# Mutating a nanobody against the PI3K-ABD domain

The target was the PI3K-ABD domain of phosphatidylinositol 3-kinase 1 from Dictyostelium discoideum.

Target sequence: IKTSFNILFLMPNQSKKILQVKGSDTIENLKERIISDYLFNNNSNNNNNNCKYGADSYLILDFNDNPMERSLVLNKSDYILDKRAQGLIPKLKVIEKS

Starting nanobody, numbered sequentially: EVQLVESGGRLVRTGGSLRLSCAASGSTISDLILGWFRQAPGKEREVVALILRGGGSPWHADFVKGRFTISRDNAKNTVYLQMNSLKPEDTAVYYCAAADLRYNRAYWGQGTQVTVSS

In silico complex, binder last:
């Protein structure tokens, strides 16, 4: 099994992004990559300046809406492993904390 | 507010090496996600490399993997891009960028020109 694979992210603005990741990445690594990409893109939520504070204004959810722990390594996620075993691209959601 | 100033871009021959520097002020780089982007004439700006907060593994785009290395020096508040085995298609303006997730802000340098001749 390849050590790298794709994850599809549903962003707060409803756009979809695909990142190539490694099984050794943590959820926090993915969060930082996907949120920084969101911020570097001028058509993201740049007009929405209501930051809730701190680096943790965003959550990563699986598609069953379960929060994914920041320290969780992808190769140890039952959700990620199950989707990959089925030949599916794992899907995650990025949401802003309210 | 964060300010970023790139330096080190110049003309270099194919196969050569070059190190770009980006000095940051207004925040410590350990609080920021840092990156290098490039934009060639007529093309969209593209991410070259990222380095995450807290010293996570750097990420490099496939088109530069094995040739470019992003690194940082927290004591000097500076991020670097070591560029080896340069090709003419690496010719672009290179931009330093930072993301501050605490304030949902991104910051950009003004860019430094890298030109790779045959």

Nothing here was measured: the structures were computed, and every outcome was inferred from them.

## 1. N104L

N104L, in CDR3, was predicted to be beneficial. Asparagine had rested against target C51 and Y58, whereas leucine kept C51, left Y58 and reached L39, G54 and A55. Binder L101 also gained a backbone-to-backbone hydrogen bond with target A55. A nonpolar side chain probably suited this largely hydrophobic patch better, and the mutant became the baseline.

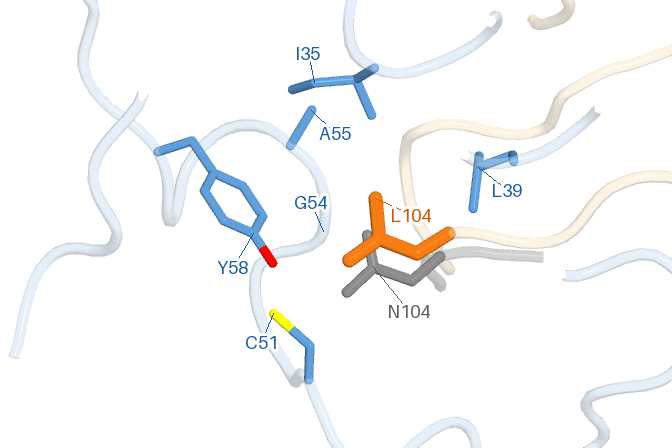
N104L, with the old side chain in gray, the new one in orange, and target residues including L39, C51, A55 and Y58 in blue. Here and below, any dashes link polar atoms that lie close in one sampled model; the text counts only contacts that most of the models share.

## 2. L101V

The CDR3 mutant L101V scored far below the baseline. Leucine had spanned target E32, I35 and A55, but valine reached only I35, and the backbone bond to A55 disappeared. Shorter and branched closer to the backbone, valine may have been unable to hold the loop against the target.

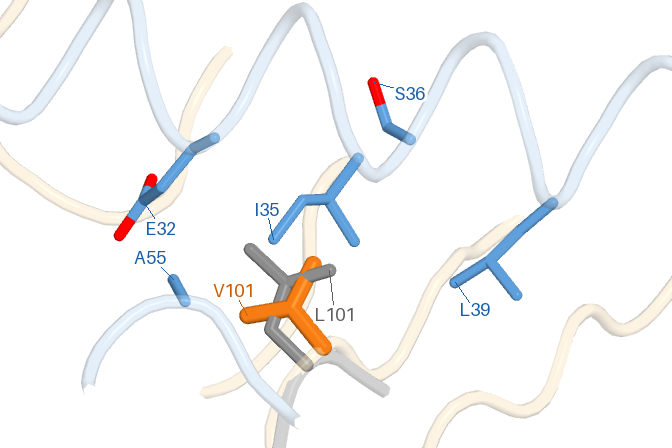
L101V beside target E32, I35, S36, L39 and A55.

## 3. R102Y

R102Y, also in CDR3, was predicted to be deleterious. Arginine had only grazed target Y53 and G54, and tyrosine was equally loose against C51 and G54. The cost may have been indirect, since binder L104 lost contact with target C51 and A55, and binder R53 lost its backbone hydrogen bond to target E32.

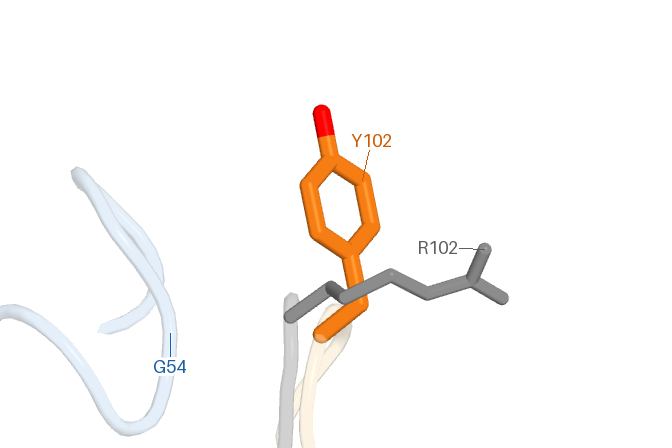
R102Y next to target G54.

## 4. I29V

In CDR1, I29V was predicted to be neutral and was not kept. Neither side chain touched the target consistently, which probably explains why removing a methyl group mattered little despite some contact shifts elsewhere.

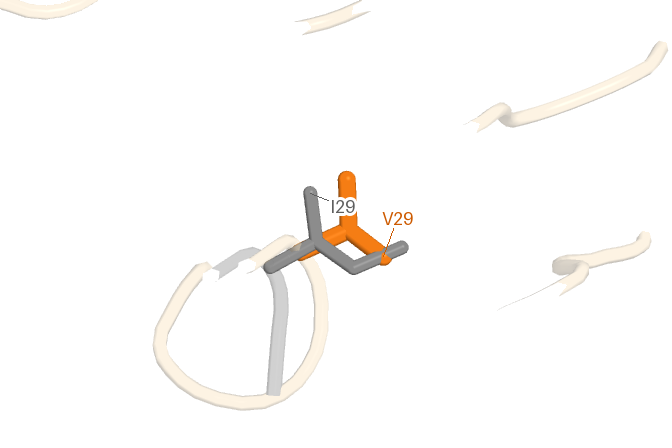
I29V, with no target residue near enough to draw.

## 5. L104R

With L104R, the nanobody was predicted to bind much more weakly. Arginine lay along target C51 to G54 and hydrogen-bonded to the K52 backbone, but gave up leucine's contacts with L39 and A55. Binder L101 also lost its backbone bond to target A55. The new polar contact apparently could not replace hydrophobic packing.

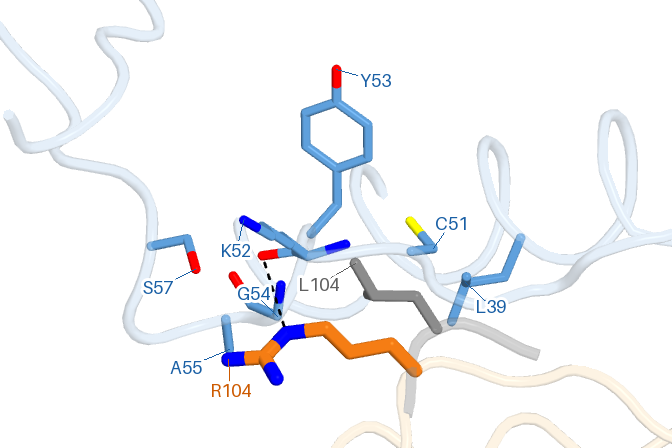
L104R with target L39, C51 through A55, and S57.

## 6. I33V and Y103V

Together, I33V in CDR1 and Y103V in CDR3 scored above the baseline, and both were carried forward. Isoleucine had touched target E32 and S36, while V33 kept only S36. Y103 had had no consistent partner, and V103 merely brushed target G54. Binder L52 picked up contact with target E32, but these changes did not clearly explain the gain, and neither mutation was tested alone.

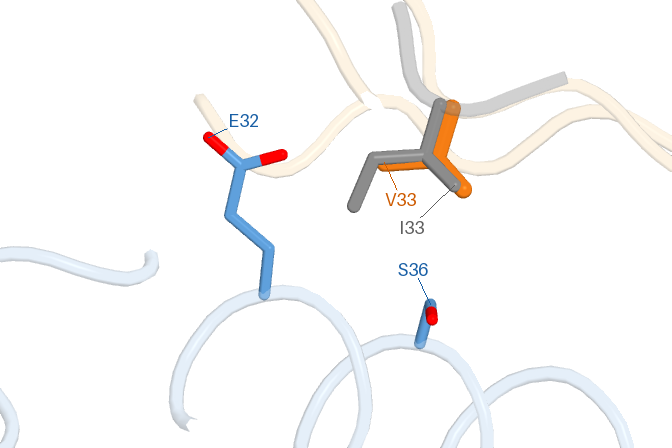
I33V beside target E32 and S36.

## 7. L104Y

L104Y was predicted to be strongly deleterious. Tyrosine stayed against target C51 and G54 and hydrogen-bonded to the D56 backbone, but lost L39 and A55. As with arginine, the backbone bond between binder L101 and target A55 broke, suggesting that this site preferred a compact aliphatic side chain to a large one with a polar tip.

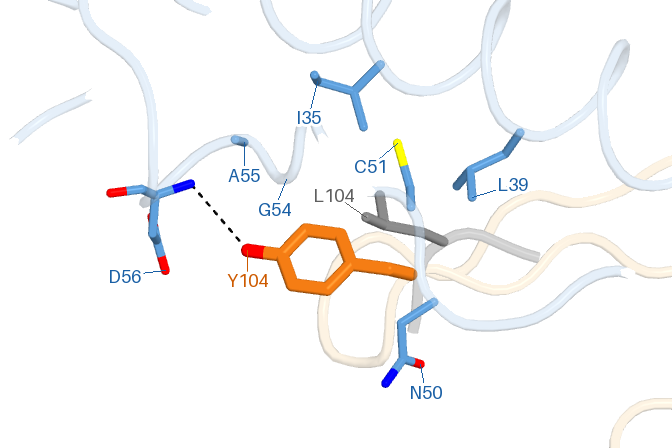
L104Y among target residues including L39, C51, G54, A55 and D56.

## 8. L101Y

The L101Y mutant scored far below the baseline. Leucine had been touching target E32 and S36; tyrosine lay against E32, I35 and A55, kept the A55 backbone bond, and added hydrogen bonds to E28 and E32. Meanwhile, binder R53 lost its backbone bond to target E32, and binder L104 left target A55. Accommodating the ring may have cost its neighbours more than the new bonds returned.

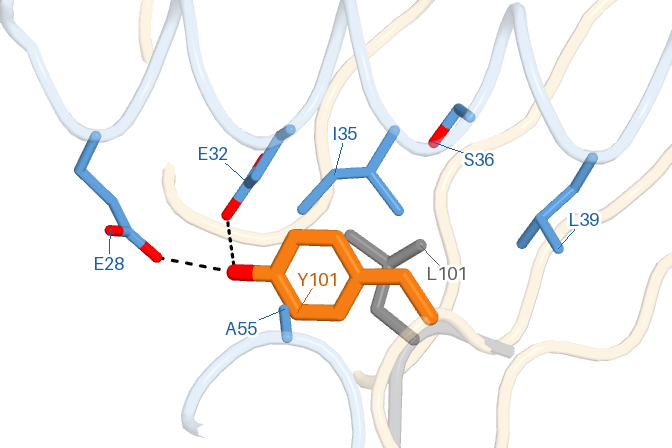
L101Y near target E28, E32, I35, S36, L39 and A55.

## 9. A106W

A106W, in CDR3, was predicted to weaken binding greatly. Alanine had sat against target L39 and F40. The mutant could not be placed reliably on the target, so its contacts were unknown, but there was plausibly too little room for tryptophan.

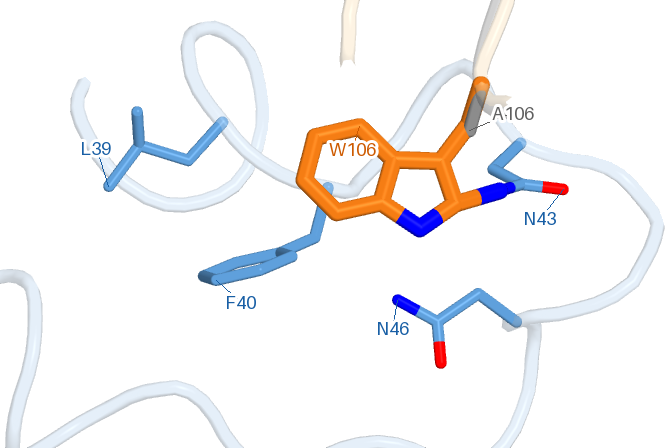
A106W near target L39, F40, N43 and N46, with the old binder superimposed on the new pose.

## 10. G54S

The CDR2 mutation G54S scored about level with the baseline and was not retained. Glycine had made no lasting contact, whereas serine hydrogen-bonded to target N29 and E32. However, neighbouring binder R53 lost its packing and salt bridge with that same glutamate, so gains and losses may have cancelled.

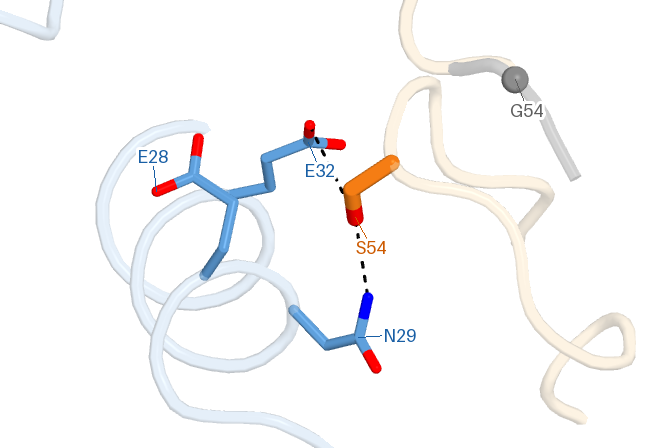
G54S near target E28, N29 and E32, with the old binder overlaid on the new pose.

## 11. L52N and R105I

Combining L52N in CDR2 with R105I in CDR3 was predicted to be highly deleterious. Leucine had fitted against target N29, E32 and R33, which asparagine only skimmed, and binder W59 also lost target R33. Position 105 was peripheral before and after. Even charged target side chains offer carbon surfaces for packing, so losing leucine was a plausible cause, though the two mutations were not separated.

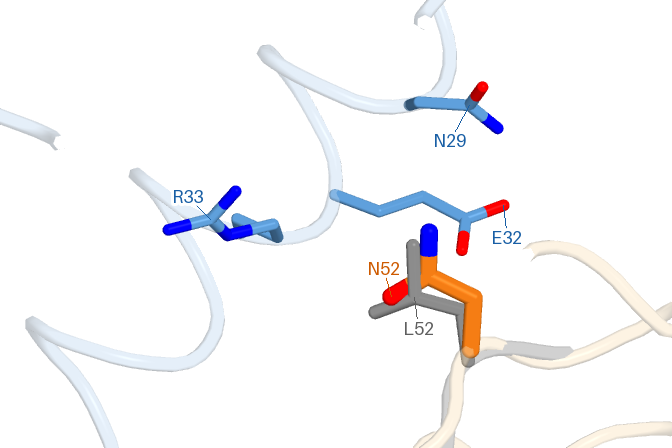
L52N beside target N29, E32 and R33.

## 12. P58T

The CDR2 mutant P58T was predicted to bind more tightly and became the baseline. Proline had no stable contact, but the threonine backbone hydrogen-bonded to target K22. Binder W59 gained a hydrogen bond to the target Q20 backbone, and binder R53 a salt bridge to target E28. Replacing proline restores a backbone NH and relaxes the chain, which may have mattered more than the threonine side chain itself.

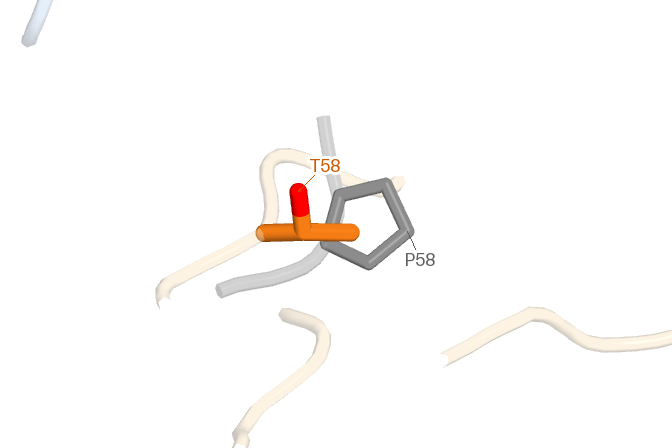
P58T, with no target residue within drawing distance.

## 13. V33D and W59Y

V33D in CDR1 plus W59Y in CDR2 scored far below the baseline. Aspartate kept valine's contact with target S36 and added a hydrogen bond, but put a negative charge near target E32. Tyrosine retained target R33 and exchanged tryptophan's bond to the Q20 backbone for contacts with K22 and D25. Binder L52 came away from target N29, E32 and R33. Repulsion and lost packing were plausible costs, but neither mutation could be blamed alone.

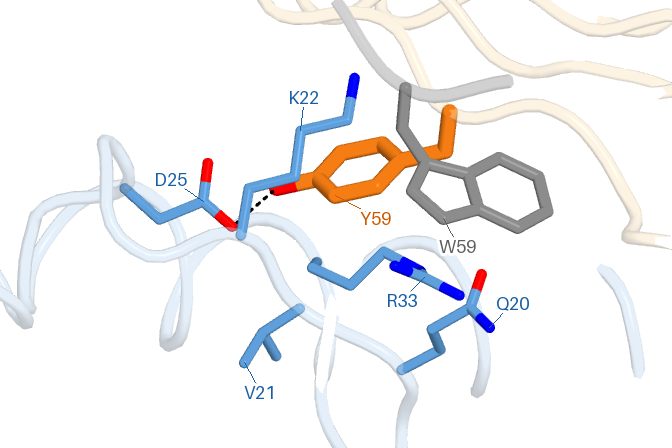
W59Y with target Q20, V21, K22, D25 and R33.

## 14. R102G and L104R

The CDR3 pair R102G and L104R was predicted to bind far more weakly. Glycine lost the glancing contacts of R102. R104 hydrogen-bonded to the backbone of target C51 and K52 but again abandoned L39 and A55. Given its earlier result alone, L104R was probably enough to explain the drop.

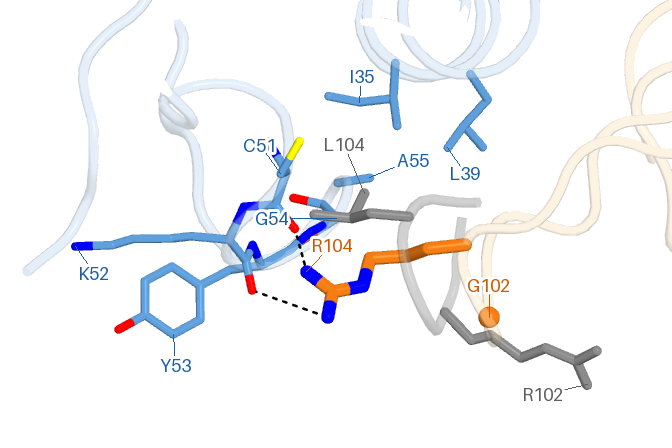
R102G and L104R with target I35, L39 and C51 through A55.

## 15. A98L

A98L, in CDR3, scored below the baseline and was discarded. Leucine, like alanine, made only marginal contact with target F40, while binder L104 lost target A55. The extra bulk may have shifted the loop, although the contacts did not settle the cause.

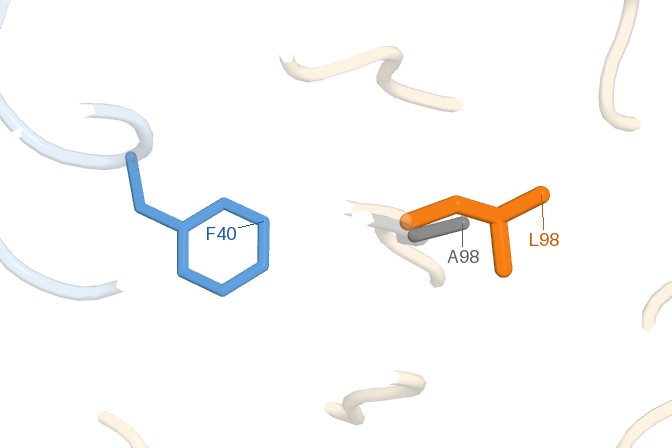
A98L next to target F40.

## What the predictions favor

The best design carried I33V, P58T, Y103V and N104L. It scored far above the starting nanobody, with a confidently predicted interface.

Final sequence: EVQLVESGGRLVRTGGSLRLSCAASGSTISDLVLGWFRQAPGKEREVVALILRGGGSTWHADFVKGRFTISRDNAKNTVYLQMNSLKPEDTAVYYCAAADLRVLRAYWGQGTQVTVSS

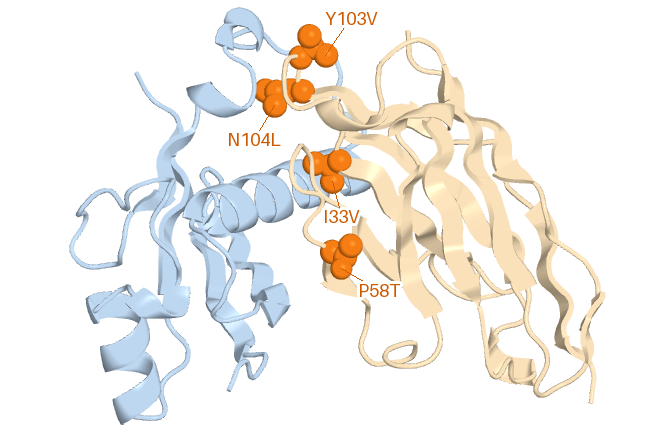
The final complex, with the target in pale blue, the binder in pale orange and the mutated side chains as orange spheres.

The predictions favored close nonpolar packing along the target helix from E28 to F40 and on the neighbouring patch around A55. Leucine did best at binder 101, against target E32, I35, S36 and A55, and at binder 104, against target L39, G54 and A55. Small binder residues A97, A99 and A106 joined the framework aromatics F37 and W108 around target F40. In CDR2, L50, L52 and W59 covered target R33.

Polar contacts complemented this packing: positively charged binder R53 paired with target E28 and E32, the binder L101 backbone bonded to target A55, and binder T58, W59 and D62 engaged target K22 or Q20. Threonine was preferred to proline at binder 58.

The predictions argued against valine or tyrosine at binder 101, polar or bulky residues at 104, and added bulk at 98 or 106. Evidence against an acid at 33 or a polar residue at 52 came only from double mutants. Extra hydrogen bonds generally did not help when they displaced existing packing or backbone contacts.